A tryptophan set in a helix is the landmark of this site on a MarR family DNA-binding transcriptional regulator from the Terrabacteria group. Around it lie the start of the chain, a methionine-rich hydrophobic surface and several charged side chains. The binder is a 78-residue minibinder. Every structure and outcome here comes from a prediction model, so the effects on binding are plausible estimates and none has been measured.

Target sequence: MLVSEAVYALGQRGVPATVNAIAHEIGIDQSGASRLIKSATAAGYVVMAASAADGRLREASLTLAGRTMLDQAHRWQEEIFDQLTTGWSEKKRRDFQQAMTDLMDRSYAMEA

Starting binder: MSREEFREALKELIKELLKRWKELVEKSFEEPISKHLSKSLDELIKYVDKIDSVDKAIAFFIFVLASFLGLYPLRAAS

A model of the two together, with the target as the first chain:
């Protein structure tokens, strides 16, 4: 989930999913990210390969199984959010999501 | 409450939330997905022990909460 989500997000932005980029995306140290990448690779969700553009750079990519697992996790998260917000309007749900994103951005500034 | 006492209390709260999330994953998914997700949550729990400042603890708490609810991604400026 976390590594697969990071690889997906980095791919959407056109950023190479190196170990360092994945660690930054998740918000943990590189050794923790490396262990998660190893686990995701062993489970068949992620593969590390040399970049086609630069053979010295190693990038993660999602396998079909990894994308399928990520889709299932996203549906589960949507169900959890829907259950916790029973009775909220769609506007209230969107406003909450925007506020949480803003808080995440602000929290990264505090880490400095 | 001291700054260090607040940091340690927040770290314990984060661990409890991650343990609850792990329990939900184990009930909600079958292998091999449950095993992978459970291991991912174990790595986050291990990372909590490395947090050494209040600011990092707060940032990690917000990240964990948003991630549990599927309320990311954060984007760098385009």
């Amino acid at each position: 989930m976390l590594v697969s989500e990071a690889v997906y997000a980095l791919g959407q932005r056109g950023v190479p999913a190196t170990v360092n980029a994945i660690a930054h995306e998740i918000g943990i140290d590189q050794s923790g990210a490396s262990r998660l990448i190893k686990s995701a690779t062993a489970a068949g969700y992620v593969v590390m390969a040399a970049s086609a553009a630069d053979g010295r750079l190693r990038e993660a990519s999602l396998t079909l199984a990894g994308r399928t697992m990520l889709d299932q996790a996203h549906r589960w998260q949507e169900e959890i959010f829907d259950q916790l917000t029973t009775g909220w309007s769609e506007k209230k749900r969107r406003d909450f999501q925007q506020a949480m994103t803003d808080l995440m951005d602000r929290s990264y500034a505090m880490e400095a | 409450m001291s700054r260090e006492e607040f940091r340690e209390a927040l770290k314990e709260l984060i661990k409890e939330l991650l343990k609850r999330w792990k329990e939900l994953v184990e009930k909600s998914f079958e292998e091999p997905i449950s095993k992978h997700l459970s291991k991912s949550l174990d790595e986050l729990i291990k990372y909590v022990d490395k947090i050494d400042s209040v600011d990092k603890a707060i940032a990690f708490f917000i990240f964990v909460l948003a991630s549990f609810l599927g309320l990311y991604p954060l984007r760098a400026a385009s």

Each step makes substitutions in the binder and is compared with the parent sequence, the best design up to that point.

## Step 1: Charges on two helices

What does Glu43Ile/Lys46Arg/Leu69Lys do? It scores below the parent sequence. Ile43 still lies against target Arg35 and Leu36 but gives up the salt bridge to Arg35, while Arg46 makes no lasting contact. Lys69 puts a charge against target Phe81 and Phe96, whose rings probably suit leucine better.

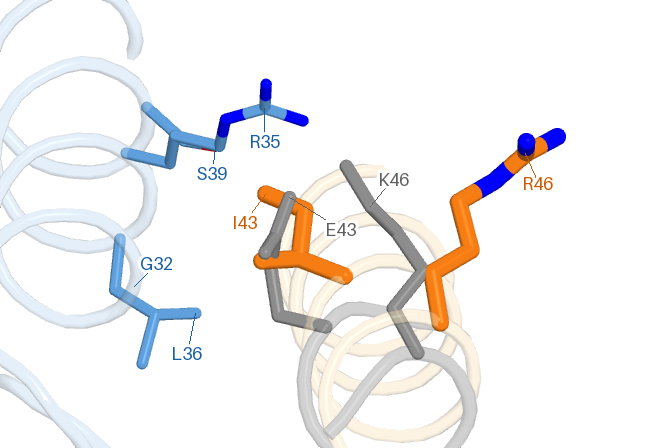
Glu43Ile and Lys46Arg near target Arg35 and Leu36, with old side chains gray, new ones orange and target residues blue. Each close-up shows one of several predicted models, with close polar atoms joined by dashes; the description keeps to bonds found in a majority of the models.

## Step 2: Larger side chains

How does Ile33Trp/Ser40Leu/Leu69Trp fare? It ranks far lower, and the model cannot place the binder with confidence. In the parent sequence, Ile33 meets target Met69, Ser40 grazes Met1, Leu2 and Leu36, and Leu69 meets Phe81 and Phe96. All three grow, so crowding is plausible, but there are no reliable new contacts to check.

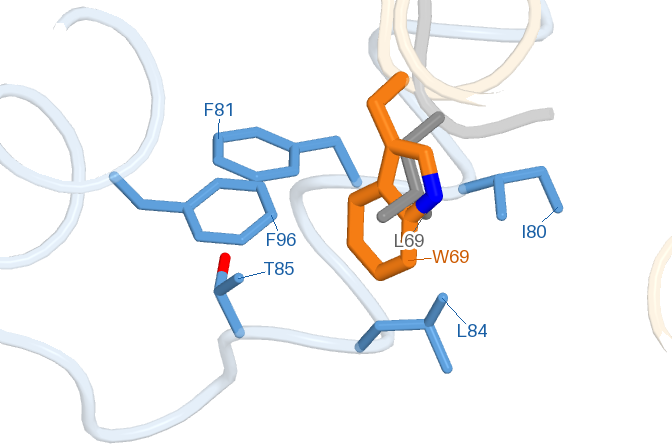
Leu69Trp with target Ile80, Phe81, Leu84 and Phe96.

## Step 3: A proline and the fourth helix

What comes of Lys50Pro/Leu71Trp/Leu74Met? The predicted effect is negative. Trp71 leaves target Phe81, Phe96 and Gln97, keeps Met100, reaches Met104 and hydrogen-bonds to Thr101. Met74 picks up Phe81 and Gln97. Pro50 loses the salt bridge to target Asp29, though it also removes a like charge near Arg35. Proline lacks a backbone NH and may disturb its helix.

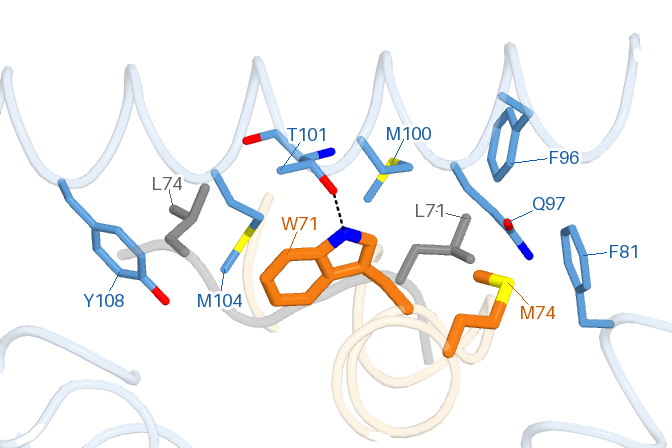
Leu71Trp and Leu74Met near target Phe81, Gln97, Met100 and Thr101.

## Step 4: Positions 21 and 55

Where does Trp21Ala/Asp55Asn land? It comes out behind in the prediction. The binder's Trp21 lies across target Met1 and the landmark Trp76, and alanine holds neither. Asn55 meets target Met110 just as aspartate does, so the missing indole ring is the likelier cause.

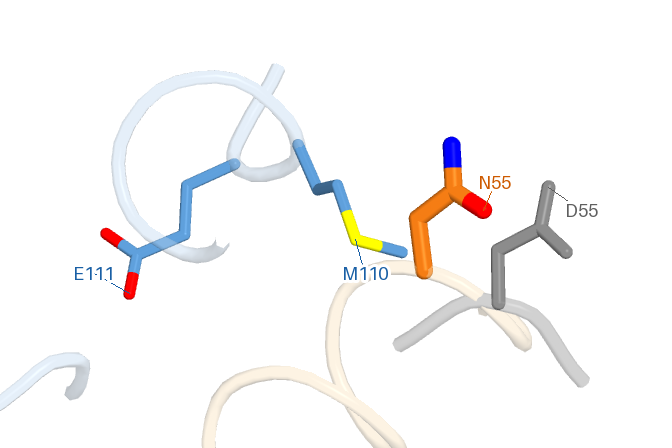
Asp55Asn beside target Met110 and Glu111.

## Step 5: Positions 9, 54 and 62

What follows from Ala9Lys/Val54Leu/Ile62Leu? The design ranks about level with the parent sequence, which is kept. Positions 9 and 54 have no stable target contact before or after. Leu62 retains target Leu103 and lets go of Met104, a small rearrangement between similar hydrophobic side chains.

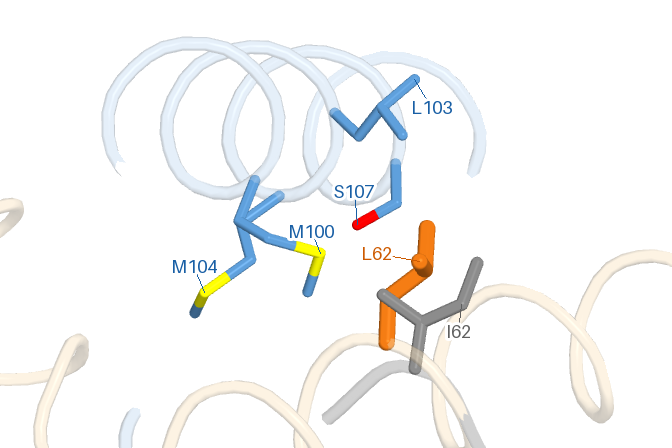
Ile62Leu near target Leu103 and Met104.

## Step 6: The middle helices

How does His36Tyr/Leu44Glu/Ala59Lys compare? It scores above the starting design and becomes the parent sequence.

Tyr36 keeps histidine's hydrogen bond to the target's Met1 backbone and its contacts with Ala40, Tyr45 and Met69. It adds Ser39, Ala43 and a hydrogen bond to Ser4, as suits a longer ring tipped with a hydroxyl. Glu44 stays on target Leu2, bonds to its backbone and reaches Leu36. Where Ala59 simply rests on target Ser107 and Glu111, lysine forms a salt bridge with Glu111, bonds to the His24 backbone and meets Gly27 and Tyr108. The three arrive together, so their shares are unknown.

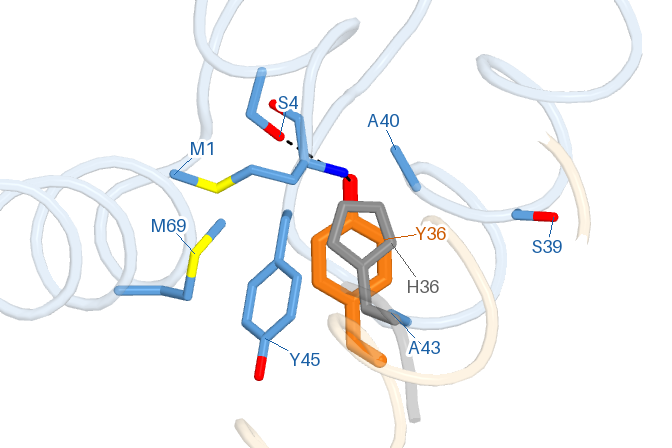
His36Tyr among target Met1, Ser4, Ala40, Tyr45 and Met69.

## Step 7: Glycine and aspartate

What happens with Glu44Gly/Ser53Asp? It ranks far higher, and both substitutions are carried forward. Gly44 only brushes target Leu2, giving up glutamate's hydrogen bond and its contact with Leu36. Meanwhile the binder's Tyr36 and Ser40 settle against target Met1, and Ser40 bonds to the Leu2 backbone. Removing a side chain may let this helix sit closer to the target's first residues. Position 53 stays clear of the target, though an indirect effect is possible.

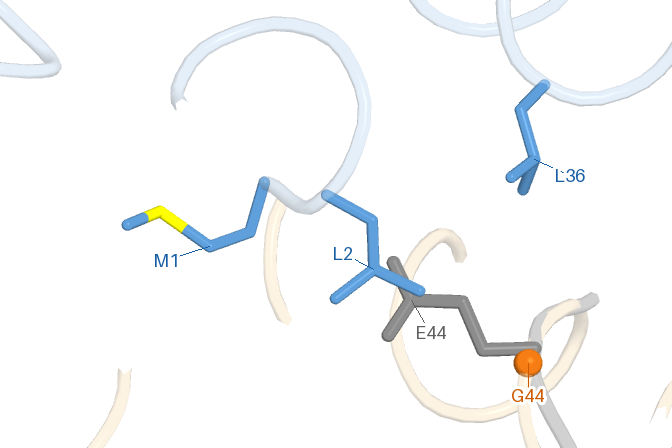
Glu44Gly beside target Met1, Leu2 and Leu36.

## Step 8: Position 44 and the binder's tail

What is the effect of Gly44Glu/Pro73Ser/Ala77Arg? It scores far below the parent sequence. Ser73 keeps proline's contact with target His74 and adds a hydrogen bond to Glu78, and Arg77 forms a salt bridge with Glu78 where alanine has no partner. However, Glu44 presses on target Leu2 and Leu36 again, and the binder's Tyr36 loses its bonds to Met1 and Ser4. This supports the idea that position 44 needs to stay small.

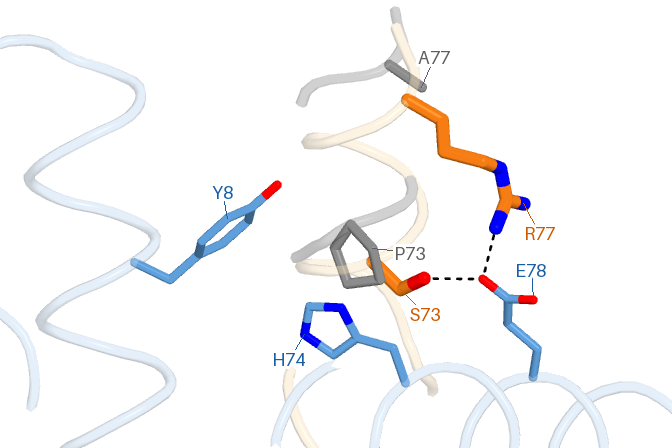
Pro73Ser and Ala77Arg near target His74 and Glu78.

## Step 9: Shifting bulk along the third helix

How does Ala66Met/Leu69Ala turn out? The predicted effect is strongly negative. Met66 adds target Met100 to alanine's contact with Met104. Ala69 keeps target Phe81 but cannot reach Phe96, and the binder's Phe68 comes off Trp76 and Ile80. Either a gap at 69 or crowding at 66 could unsettle this hydrophobic stretch.

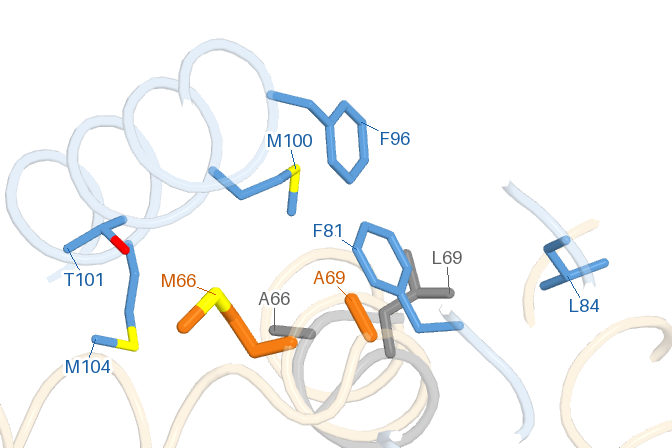
Ala66Met and Leu69Ala near target Phe81, Phe96, Met100 and Met104.

## Step 10: Two lysines and a phenylalanine

What does Lys46Glu/Lys56Gln/Phe68Leu bring? The combination is expected to hurt. Glu46 gains a salt bridge to target Arg35, where lysine has no regular partner. Lys56 skims target Gly27, and Gln56 also skims Ile28, Asp29 and Ala112. Leu68 loses the phenyl ring's packing against target Trp76 and Ile80, a loss that may outweigh an exposed charge pair.

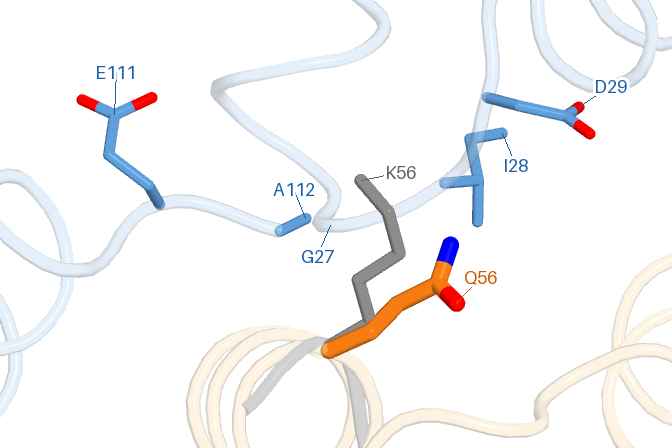
Lys56Gln near target Gly27, Ile28, Asp29 and Ala112.

## Step 11: Positions 25, 56 and 73

Where does Val25Ala/Lys56Gln/Pro73Ser rank? It comes out roughly even, and the parent sequence stays. Valine and alanine at 25 both touch target Trp76 only lightly. Ser73 again bonds to target Glu78, while the binder's Tyr72 and Ala76 lose Tyr8 and Gln12 on the target. Gln56 repeats its glancing contacts, which makes it a less likely cause of the drop in step 10.

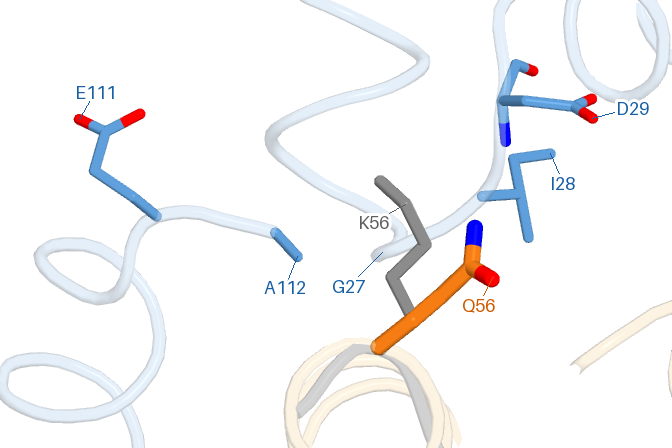
Lys56Gln with the target's Gly27 to Asp29, Glu111 and Ala112.

## Step 12: Polar replacements

What results from Phe29Asp/Tyr36Arg/Glu43Ser? The design falls far behind in the prediction. Asp29 abandons the phenyl ring's contacts with target Gln72, Ala73 and Trp76. Arg36 loses the bonds to target Met1 and Ser4 and only grazes Tyr45, Met69 and Gln72. Ser43 drops target Leu36 and a bond to Ser39. The binder's Trp21 and Leu24 also leave Trp76, suggesting that this whole side has shifted.

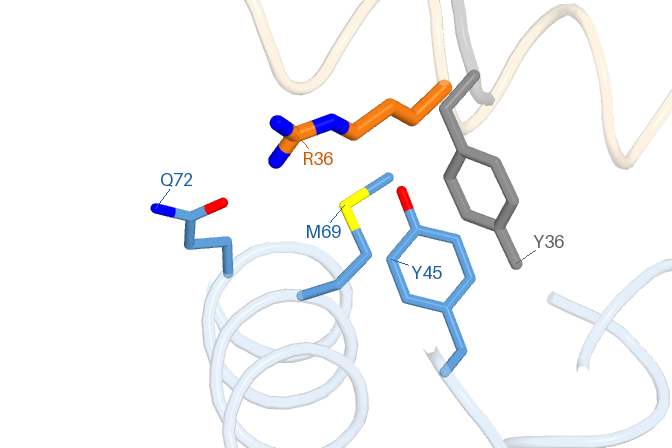
Tyr36Arg near target Tyr45, Met69 and Gln72, with the old binder overlaid on the new pose.

## Step 13: A charge reversal and two hydrophobes

How does Lys50Glu/Lys59Ile/Ala66Leu do? It ranks much lower. Position 50 lies between opposite target charges, so glutamate gains a salt bridge to Arg35 but sits near the like-charged Asp29. Ile59 rests on target Gly27, Ser107 and Tyr108 but has no amino group to replace lysine's bonds to the His24 and Ser107 backbones. Leu66 adds target Met100, as methionine does in step 9. Lost hydrogen bonds or extra bulk could each be responsible.

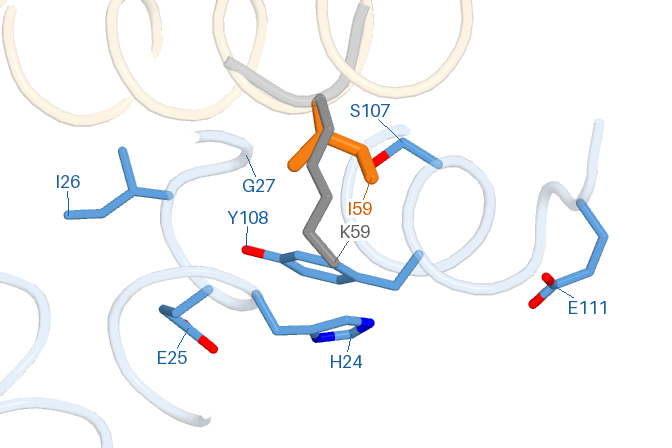
Lys59Ile near target His24, Gly27, Ser107 and Tyr108.

## Step 14: Near both ends of the binder

What does Val25Ala/Pro73Ser/Ala77Arg yield? It comes out ahead in the prediction and becomes the parent sequence. Ala25 keeps a light touch on target Trp76. Ser73 stays on target His74 and bonds to Glu78, while Arg77 adds a salt bridge to the same carboxylate.

Step 11 shares two of these substitutions and ends level, which points toward Arg77, although that design also carries Gln56. Step 8 has the same tail, so its large drop probably comes from Glu44.

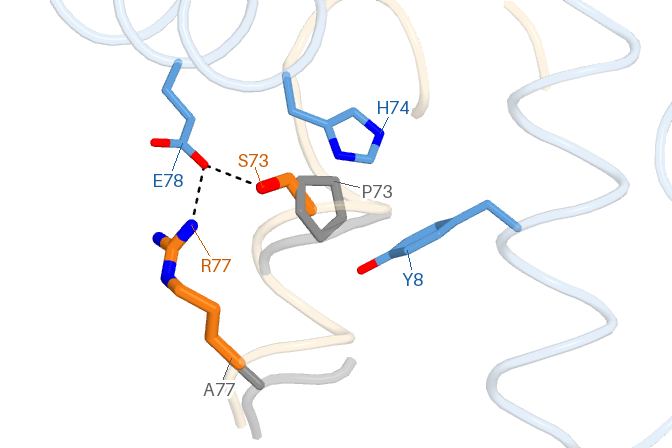
Pro73Ser and Ala77Arg with target Tyr8, His74 and Glu78.

## Step 15: Positions 25, 56 and 72

What happens under Ala25Gly/Lys56Arg/Tyr72Thr? The predicted effect is negative. Tyr72 spans target Glu5, Ala9 and Met104 and bonds to Glu25, whereas the shorter threonine offers only a bond to Glu5. Arg56 keeps target Ala112 and adds Asp29. Gly25 still brushes target Trp76 but may loosen its helix. The missing ring is the clearest change at the interface.

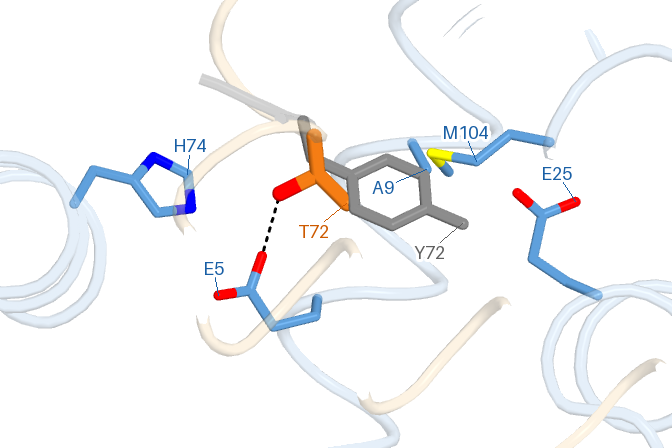
Tyr72Thr near target Glu5, Ala9, Glu25 and Met104.

## Step 16: Moving the aromatic rings

How does Trp21Ile/Tyr36Asn/Lys56Tyr compare? It scores well below the parent sequence. Ile21 makes only slight contact with target Met1 and Trp76. Asn36 holds target Ala43 and bonds to Tyr45 but loses Met1, Ser4, Ala40 and Met69. The binder's Ser40 also loses its bond to target Leu2. Tyr56 spreads from target Ala112 onto Gly27, Ile28 and Asp29, apparently without making up for the two rings removed.

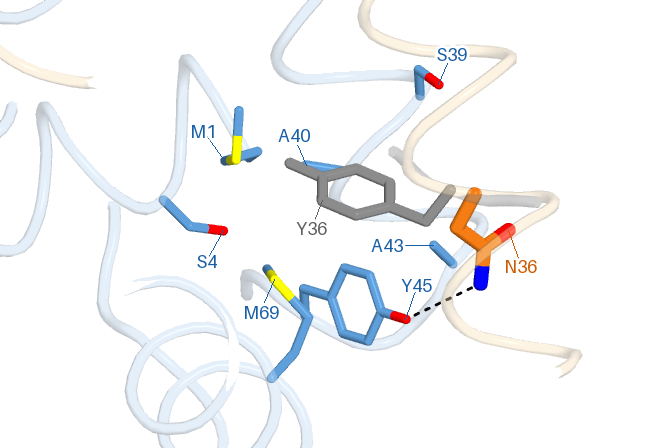
Tyr36Asn among target Met1, Ser4, Ala43 and Tyr45.

## Step 17: An acid and two aliphatic changes

What comes of Tyr36Glu/Ile62Leu/Leu74Ala? The set is expected to hurt badly. Glu36 keeps only target Tyr45 out of tyrosine's many partners. Leu62 trades target Met104 and Ser107 for Leu103, and Ala74 weakens the contact with Gln97. Since Ile62Leu is tolerated in step 5, albeit in an earlier parent sequence, position 36 is the main suspect.

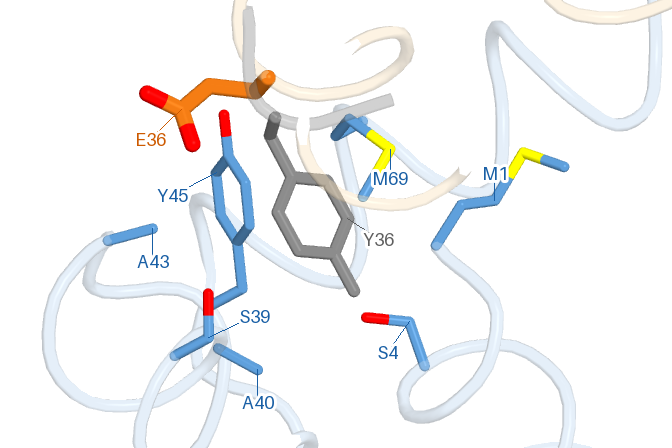
Tyr36Glu among target Met1, Ser4, Tyr45 and Met69.

## Step 18: Tyrosines in and out

Where does Phe29Tyr/Leu65Tyr/Tyr72Val land? It ranks far lower. Tyr29 keeps target Ala73 and Trp76 and bonds to the Gln72 backbone. Tyr65, despite its size, has less contact with target Met100 than leucine does. Val72 loses the bond to target Glu25 and scarcely reaches Glu5, Ala9 and Met104. As in step 15, a short side chain seems unable to span this patch.

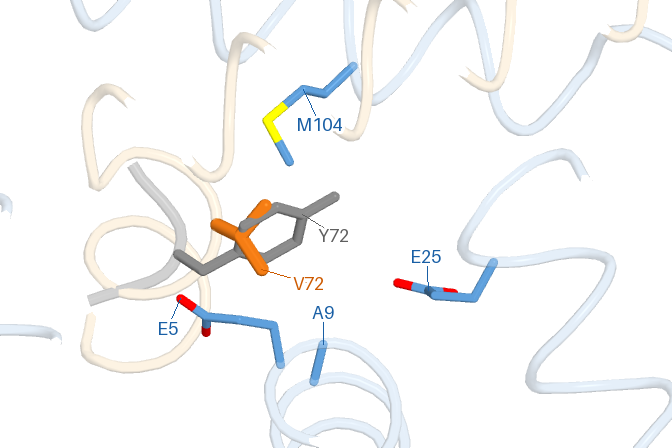
Tyr72Val near target Glu5, Ala9, Glu25 and Met104.

## What this target asks of a binder

The best design comes from step 14. It ranks far above the start, with a confidently predicted interface, and carries Val25Ala/His36Tyr/Leu44Gly/Ser53Asp/Ala59Lys/Pro73Ser/Ala77Arg.

Final binder: MSREEFREALKELIKELLKRWKELAEKSFEEPISKYLSKSLDEGIKYVDKIDDVDKAIKFFIFVLASFLGLYSLRARS

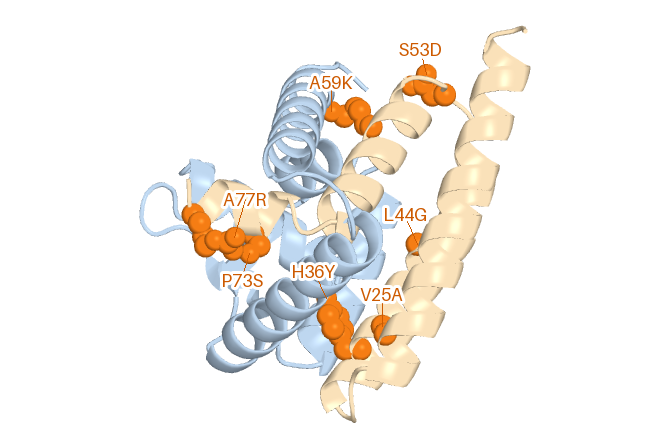
The final complex, with the target pale blue, the binder pale orange and side chains that differ from the start as orange spheres.

The predictions favor a close fit around the target's first residues: tyrosine at binder position 36 to reach Met1 and Ser4, serine at 40 to bond to the backbone, and glycine at 44 to leave room by Leu2. They favor aromatic rings around target Trp76, supplied by Trp21, Phe29 and Phe68. The target's hydrophobic surface from Phe81 to Met104 appears to suit leucine at binder positions 65, 69 and 71, with alanine at 66.

The favored polar groups have specific target partners: Lys59 with the His24 and Ser107 backbones, Tyr72 with Glu25, and Ser73 and Arg77 with Glu78.

The predictions disfavor arginine, asparagine or glutamate at binder position 36, glutamate in place of Gly44, smaller side chains at 21, 68 or 72, bulk at 66, and lysine, tryptophan or alanine at 69. Every step changes several residues, so these preferences are inferences, firmest where a pattern recurs.